The target is an acylphosphatase from Cytophagales, a small enzyme that hydrolyzes acyl phosphates. The site considered here consists of a helix rich in charged residues and a neighboring strand.

Target sequence: MKNLRILVSGKVQGVFFRASARSEAKAQNLVGFAKNLPDGDVLIEAMGEEESLEKFLKWCSRGPIMAQVNSVKTEEIPLSDFTSFDINY

The binder is a nanobody of 123 residues, with this starting sequence: EVQLVESGGGLVQAGGSLRLFCAASGFTFSFYIMSWLRQAPGKRREWVALIFSLGVTSYADSVKDRFTISRDNAKNTVSLQMNSLKPEDTAIYFCARARPFIIGREERAYAYWGQGTQVTVSS

Modelled complex:
């Protein structure tokens, strides 16, 4: 069980990135959130099993069809009390 | 000192197969995403495949279903099985280690690579 802070950069806002990330996270049994940042990045916190996180990160590196992902950066962070995967504003 | 040594390249006819190997040393191999990139004559180095620590893989569209990346964390090796080779697969192939905490499908995500191994596919 790990919790990751994930920063996705590129043309990643306005392309359904957060909604698609929520769908992918639910498929991988991950909890956390996805949020658009003012600088154009998408911030994700995702918590779950390490192999599920690898599959999720694989998805993040491509994103939904209309996204152009330039980089995905990760940081391991303390476990949190998430119970679902939400879109935060 | 990070060291990556590729081997297994050579000349093969179209439709044939090759298996590339990469021996890694000088770092904690199991912590890093490993990748293969390639550079055809006169072109930029392009990403081919990557593999996460626990074996999740991703492939460039041009090689998907023909190439298979694998790793052996006990032996510190990465392999690339290349099947159904085409003349456009001709390139120098590089084993690469990702920059810490970065996942990328581009050359700039990788900080260390070997000297490369030549793969030539004749028609």
């Amino acid at each position: 069980m790990k919790n990751l802070r994930i920063l996705v950069s590129g043309k990643v806002q306005g392309v359904f990135f957060r909604a698609s990330a929520r769908s992918e996270a639910k498929a991988q049994n991950l909890v956390g959130f996805a949020k658009n940042l003012p600088d154009g990045d998408v911030l994700i916190e995702a918590m779950g099993e390490e192999e599920s996180l690898e599959k999720f990160l694989k998805w993040c590196s491509r994103g939904p069809i209309m996204a152009q992902v330039n980089s995905v950066k990760t940081e391991e962070i303390p476990l949190s009390d998430f119970t679902s995967f939400d879109i935060n504003y | 000192e990070v060291q990556l040594v590729e081997s297994g390249g050579g000349l093969v006819q179209a439709g044939g197969s090759l298996r590339l190997f990469c021996a890694a040393s000088g770092f904690t191999f199991s912590f890093y995403i490993m990748s293969w990139l390639r550079q055809a004559p006169g072109k930029r180095r392009e990403w081919v495949a990557l593999i996460f620590s626990l074996g999740v893989t991703s492939y460039a569209d041009s090689v998907k279903d023909r190439f298979t990346i694998s790793r052996d964390n006990a032996k510190n090796t990465v392999s690339l099985q290349m099947n159904s080779l085409k003349p456009e697969d001709t390139a120098i192939y590089f084993c690469a280690r990702a920059r810490p905490f970065i996942i990328g499908r581009e050359e700039r995500a990788y900080a260390y690579w070997g000297q490369g191994t030549q793969v030539t596919v004749s028609s």

All structures and binding outcomes described here come from computation, and none has been measured in a laboratory. Residues are numbered sequentially along each chain, without an antibody numbering scheme. Each trial makes one or two replacements in the reference, meaning the best design so far, and is judged against it. The first reference is the starting design, which has no reliably modelled position on the target.

Trial 1 makes F101G in the binder's CDR3 loop, removing the ring of Phe101, whose contacts are unknown. The variant is expected to be a weaker binder. Its placement is also uncertain, so no contact can explain the difference.

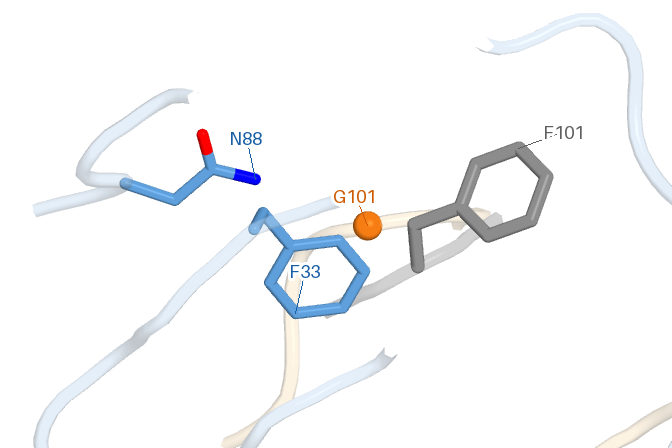
F101G near target Phe33 and Asn88, with the old binder laid onto the new pose; close-ups show the old side chain in gray, the new one in orange and target residues in blue. These views use one predicted model apiece and draw its polar contacts as dashes; a bond that most other predictions lack is treated as absent in the text.

Trial 2 tries V56I in CDR2, adding a carbon to Val56, which likewise has no assignable partners. The replacement is predicted to be harmful. The binder still lacks a dependable position, and the cause remains open.

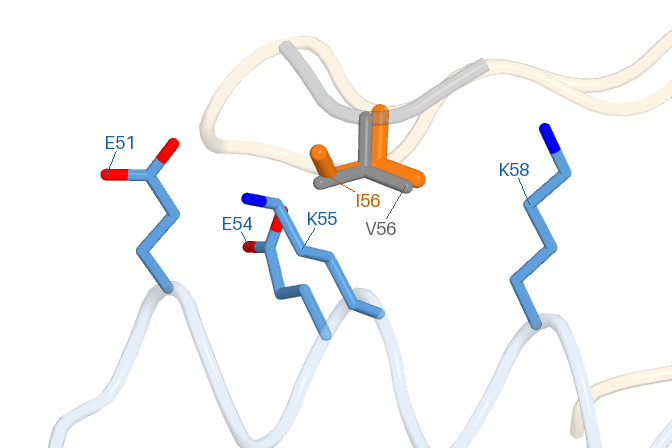
V56I beside target Glu51, Glu54, Lys55 and Lys58.

Trial 3 makes I103V, shortening Ile103, another CDR3 residue with unknown contacts. This design is expected to be a stronger binder and becomes the reference. The complex can now be modelled with confidence: Val103 rests against target Leu57 and Val72, and its backbone hydrogen bonds to that of Val72. The smaller side chain may fit the hydrophobic patch between helix and strand while letting the two backbones meet.

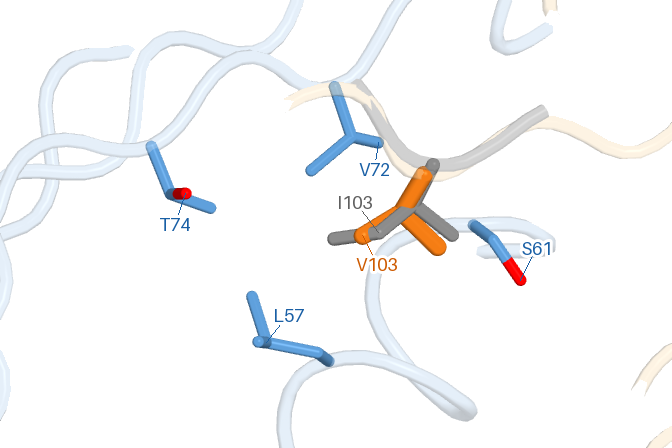
I103V among target Leu57, Ser61, Val72 and Thr74.

Trial 4 combines S58G and R105Y. Binder Ser58 lies against target Lys58, while binder Arg105 touches target Ser61 and Arg62, close to the latter's positive charge. The pair is predicted to be very harmful. The binder no longer has a clear placement. Both replacements could disturb contact with the helix, and this trial cannot separate their effects.

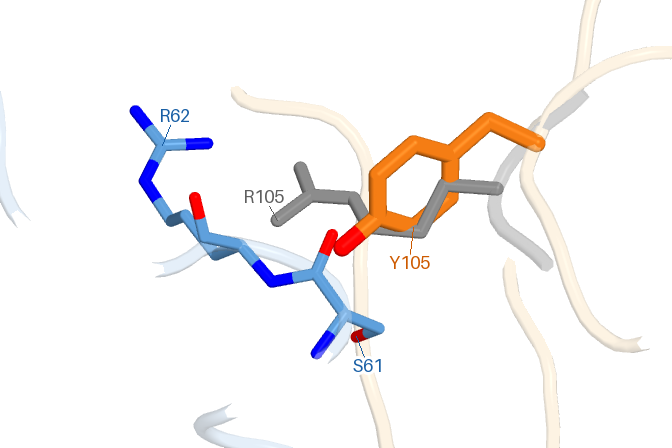
R105Y near target Ser61 and Arg62, with the variant laid onto the earlier design's pose.

Trial 5 makes S58D, putting a negative charge where binder Ser58 meets target Lys58. The replacement is predicted to be helpful and is carried forward. Asp58 keeps that contact and adds a salt bridge to target Arg62. An acidic side chain probably suits this positively charged end of the helix.

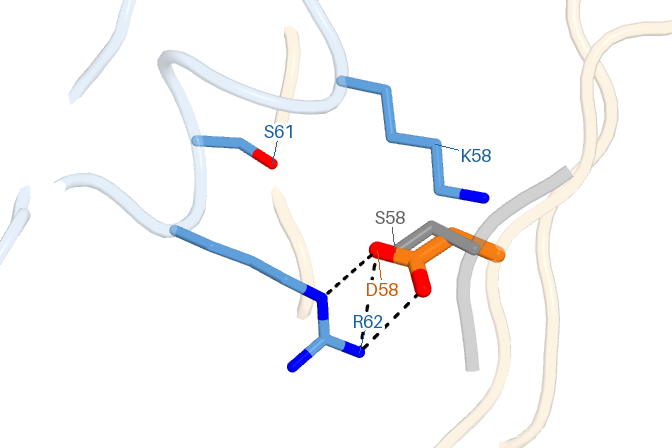
S58D beside target Lys58, Ser61 and Arg62.

Trial 6 tests Y59L at binder Tyr59, whose backbone hydrogen bonds to target Arg62. The change is predicted to be harmless but to bring no clear gain, so the reference keeps tyrosine. Leu59 makes the same bond. A contact made through the main chain can survive a change of side chain, which likely explains the tolerance.

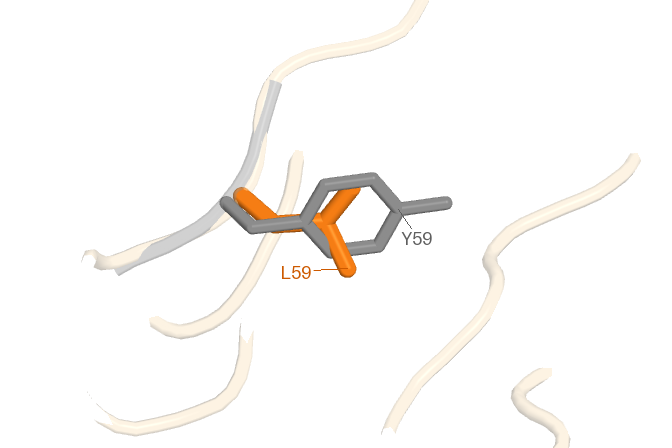
Y59L, with no target residue close enough to be drawn.

Trial 7 reverses a charge with R105E. Binder Arg105 lies against target Arg62, bringing two positive groups together. The variant is expected to be a much weaker binder. Although glutamate might seem the natural partner for Arg62, no reliable complex emerges. Arginine's reach and packing may matter more than the repulsion, but the contacts do not settle this.

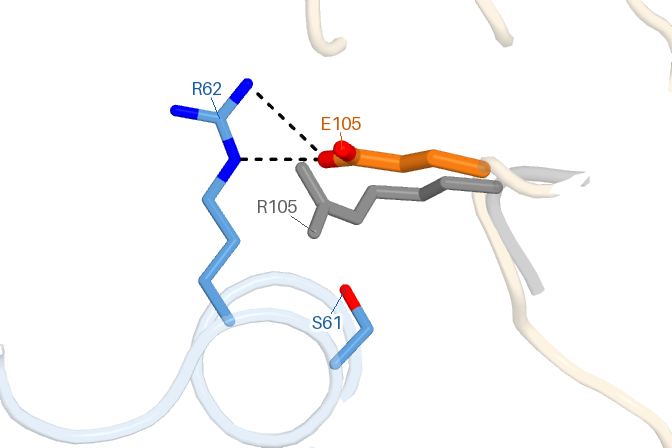
R105E near target Ser61 and Arg62.

Trial 8 makes F52Y, adding a hydroxyl to binder Phe52, whose ring sits against target Glu54, Leu57 and Lys58. The replacement is predicted to be very harmful. Tyr52 keeps those neighbors and gains a hydrogen bond to the backbone of target Lys58, but binder Val103 loses contact with target Leu57. Accommodating the hydroxyl may shift the binder enough to spoil hydrophobic packing elsewhere, at a cost the new bond does not repay.

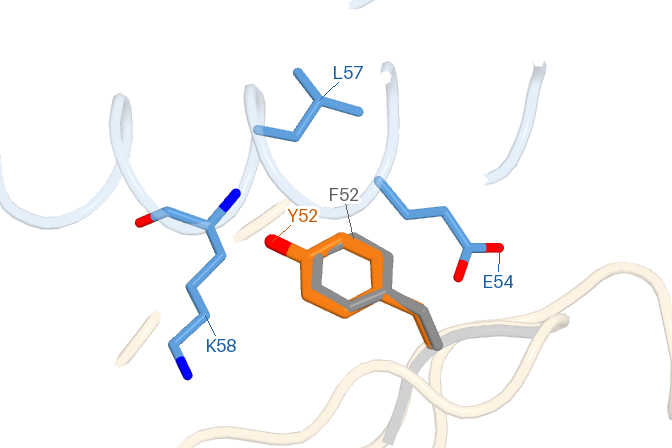
F52Y against target Glu54, Leu57 and Lys58.

Trial 9 introduces S53P in CDR2, where the backbone of Ser53 hydrogen bonds to target Glu54. The result is expected to be a much stronger binder and becomes the reference. Pro53 has no backbone hydrogen to donate and only grazes Glu54, so direct contacts do not explain the gain. Proline restricts backbone motion, and it may hold the loop in a shape that presents neighboring residues well.

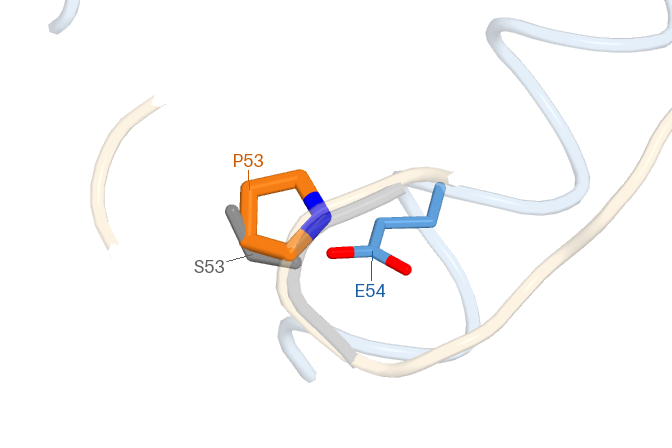
S53P next to target Glu54.

Trial 10 pairs L54I with F101I. Binder Leu54 touches target Glu50, Glu51 and Glu54, with a backbone hydrogen bond to Glu54, while binder Phe101 bonds backbone to backbone with target Thr74. Together the replacements are predicted to be very harmful. Both bonds persist, Ile101 adds packing against Thr74, and the backbones of binder Gly55 and Val56 gain bonds to target Glu54. However, Ile54 no longer reaches target Glu51. That loss, or strain from branching close to the backbone at either position, may outweigh the additions.

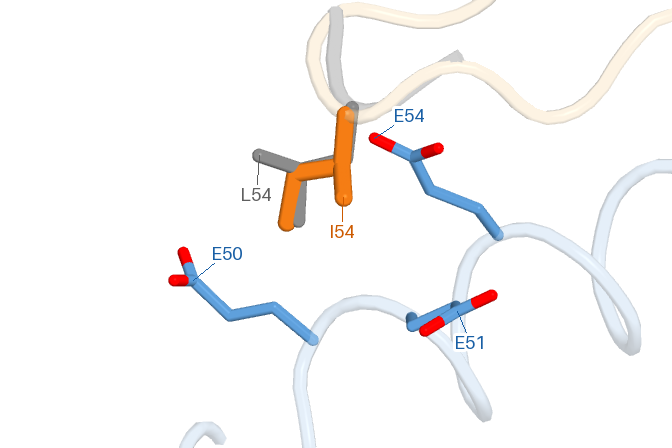
L54I beside target Glu50, Glu51 and Glu54.

Trial 11 makes L54T alone, putting a smaller, polar residue where binder Leu54 spans those same glutamates. This design is expected to be a weaker binder. Thr54 adds a side-chain hydrogen bond to target Glu54 but loses target Glu51. Elsewhere, binder Val56 leaves target Lys58 and binder Arg105 gains contact with target Ser61. Leucine's broader coverage of the glutamates' carbon chains seems more valuable than an extra polar bond.

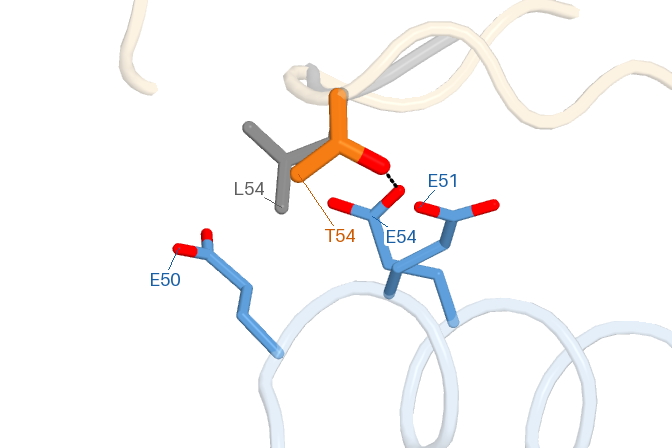
L54T with target Glu50, Glu51 and Glu54.

Trial 12 combines F52K and F101L. Binder Phe52 covers target Glu54, Leu57 and Lys58, and binder Phe101 shares a main-chain hydrogen bond with target Thr74. The variant is expected to be a much weaker binder. It cannot be placed with confidence. Putting a positive charge beside target Leu57 and Lys58 is a plausible cause, although F101L may contribute.

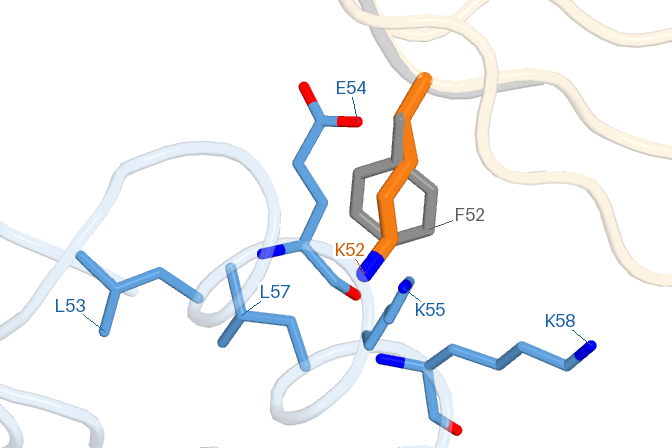
F52K near target Leu53, Glu54, Lys55, Leu57 and Lys58, with the variant laid onto the earlier design's pose.

Trial 13 tries L54D, again changing the binder leucine that rests on target Glu50, Glu51 and Glu54. The replacement is predicted to be very harmful. The binding arrangement becomes uncertain. Aspartate probably gives up leucine's packing and is also repelled by the cluster of negative charges, which would explain why it fares worse than neutral threonine.

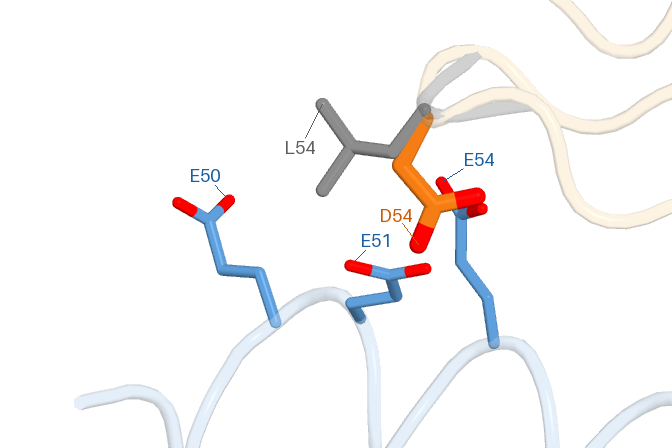
L54D near target Glu50, Glu51 and Glu54, with the variant laid onto the earlier design's pose.

Trial 14 makes D58K at binder Asp58, which touches target Lys58 and forms a salt bridge with target Arg62. This design is expected to be a much weaker binder. No dependable interface remains to inspect. The likely reason is that lysine turns attraction to these two basic residues into repulsion.

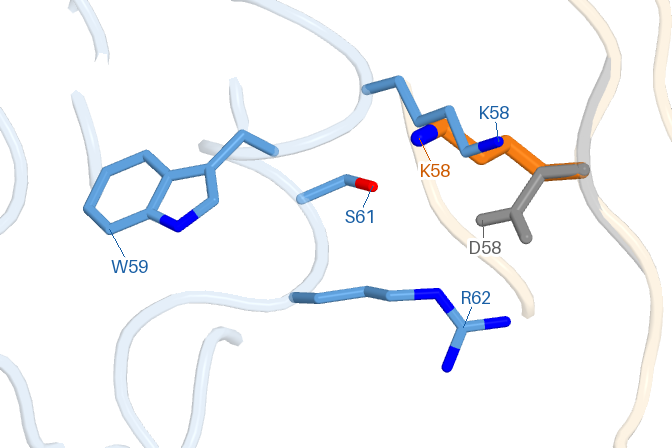
D58K near target Lys58, Trp59, Ser61 and Arg62, with the variant laid onto the earlier design's pose.

Trial 15 joins T57A with F101G. Both old residues hydrogen bond through their backbones, binder Thr57 to target Lys58 and binder Phe101 to target Thr74. The pair is predicted to be helpful, and both replacements enter the reference. The existing bonds remain, and the backbone of Gly101 gains a further bond to Thr74. Glycine's flexibility may let CDR3 settle against the strand, though neither replacement can be credited alone. F101G was unfavorable in the starting design, so any benefit from it would depend on the surrounding sequence.

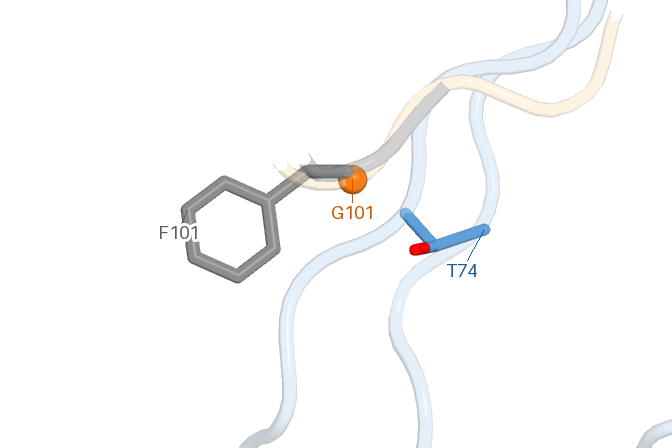
F101G next to target Thr74.

Trial 16 combines L54T and I102T, placing threonines where binder Leu54 meets the target's glutamate cluster and binder Ile102 leans on target Lys73. The variant is expected to be a much weaker binder. Its position on the target is unresolved. L54T alone carried a smaller penalty in an earlier reference, which suggests that trimming nonpolar contact in both loops compounds the damage.

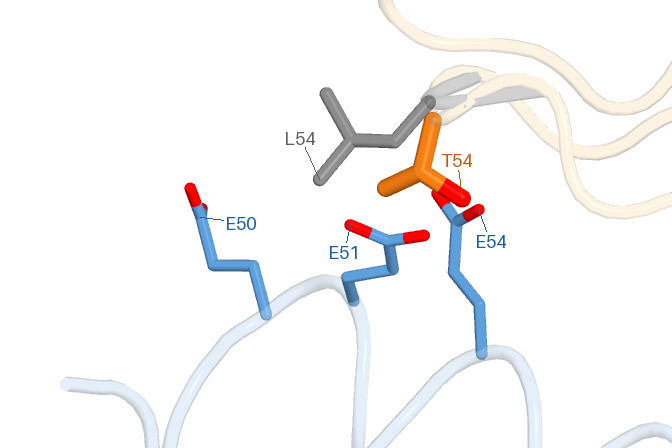
L54T near target Glu50, Glu51 and Glu54, with the variant laid onto the earlier design's pose.

Trial 17 tests D58L, exchanging binder Asp58, the partner of target Lys58 and Arg62, for an uncharged residue of similar shape. The replacement is predicted to be very harmful. Leu58 still touches Lys58 but cannot form the salt bridge. In CDR3, Gly101 loses its additional bond to target Thr74, Ile102 leaves target Lys73, and Arg105 stops resting on target Arg62 while gaining a bond to the backbone of target Val69. The salt bridge may therefore help position the whole interface.

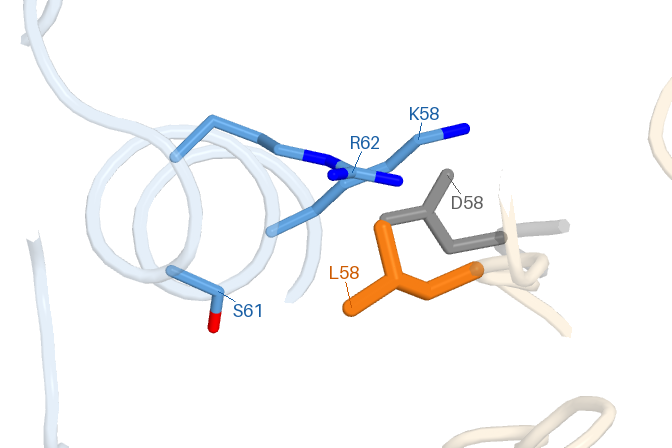
D58L beside target Lys58, Ser61 and Arg62.

Trial 18 puts two acidic residues into CDR3 with G101D and I102E. Binder Gly101 hydrogen bonds to target Thr74, and binder Ile102 lies along target Lys73. The design is expected to be a weaker binder. Asp101 keeps only the bond between backbones, while Glu102 merely brushes the target strand from Ser71 to Thr74 and forms no salt bridge with Lys73. The pair appears to give up a close fit without gaining a charge partner.

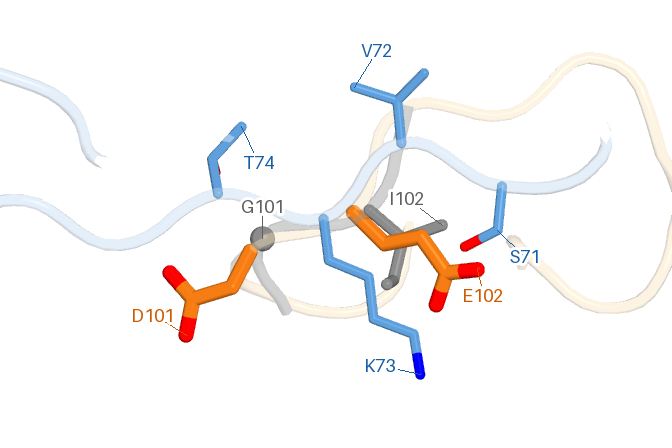
G101D and I102E along target Ser71, Val72, Lys73 and Thr74.

Trial 19 makes R105Y on its own. In the current reference, binder Arg105 hydrogen bonds to the backbone of target Ser61 and rests against the like-charged target Arg62. The replacement is predicted to be very harmful. Tyr105 touches Ser61 but loses both that bond and the Arg62 contact, and binder Gly101 loses its additional bond to target Thr74. Together with R105E, this suggests that arginine's long, flexible, hydrogen-bonding side chain is worth the nearby repulsion.

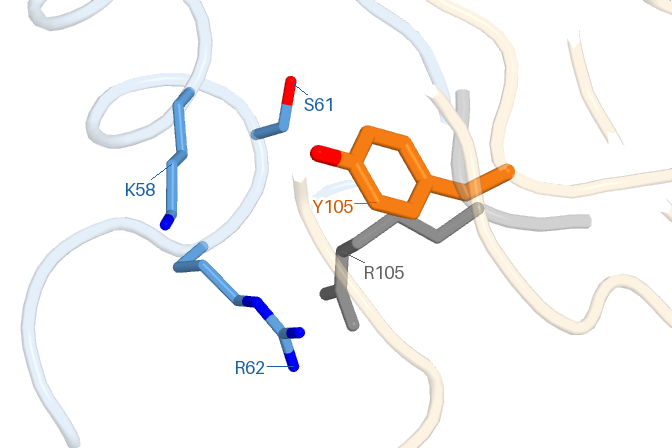
R105Y near target Lys58, Ser61 and Arg62.

The best design overall is the one from trial 15, which carries S53P, T57A, S58D, F101G and I103V. It is expected to be a much stronger binder than the starting design, and its interface is modelled with confidence.

Final sequence: EVQLVESGGGLVQAGGSLRLFCAASGFTFSFYIMSWLRQAPGKRREWVALIFPLGVADYADSVKDRFTISRDNAKNTVSLQMNSLKPEDTAIYFCARARPGIVGREERAYAYWGQGTQVTVSS

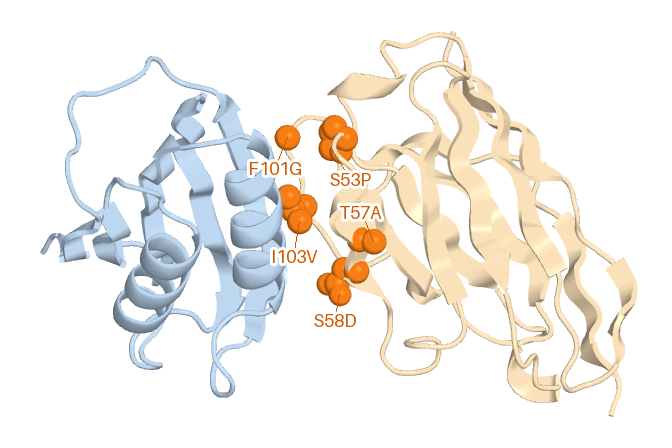
The whole final complex, with the target in pale blue, the binder in pale orange and the side chains that differ from the start as orange spheres.

Against this target, the predictions favor a binder that covers the helix with CDR2 and meets the strand with CDR3. In CDR2, they favor the plain aromatic ring of Phe52 against target Leu57 and its neighbors, the nonpolar reach of Leu54 across the target's glutamates, and the negative charge of Asp58 beside target Lys58 and Arg62. Binder Pro53 probably supports the loop's shape, and Val56 adds packing against target Glu54, Lys55 and Lys58. Binder positions 57 and 59 contribute through their backbones, and position 59 accepts either tyrosine or leucine.

In CDR3, the predictions favor a compact Val103 against target Leu57 and Val72, nonpolar Ile102 along target Lys73, and the long side chain of Arg105 reaching target Ser61 and Arg62. Backbone hydrogen bonds from binder Gly101 and Val103 tie the loop to the strand. The preferences at binder positions 101 and 102 are less certain, because their support comes from paired replacements.

The predictions argue against adding a hydroxyl to binder Phe52, placing a short polar or acidic residue at position 54, removing or reversing the charge at position 58, and exchanging Arg105 for glutamate or tyrosine. They favor keeping the packing on both helix and strand, together with the salt bridge to target Arg62, over adding a hydrogen bond at their expense.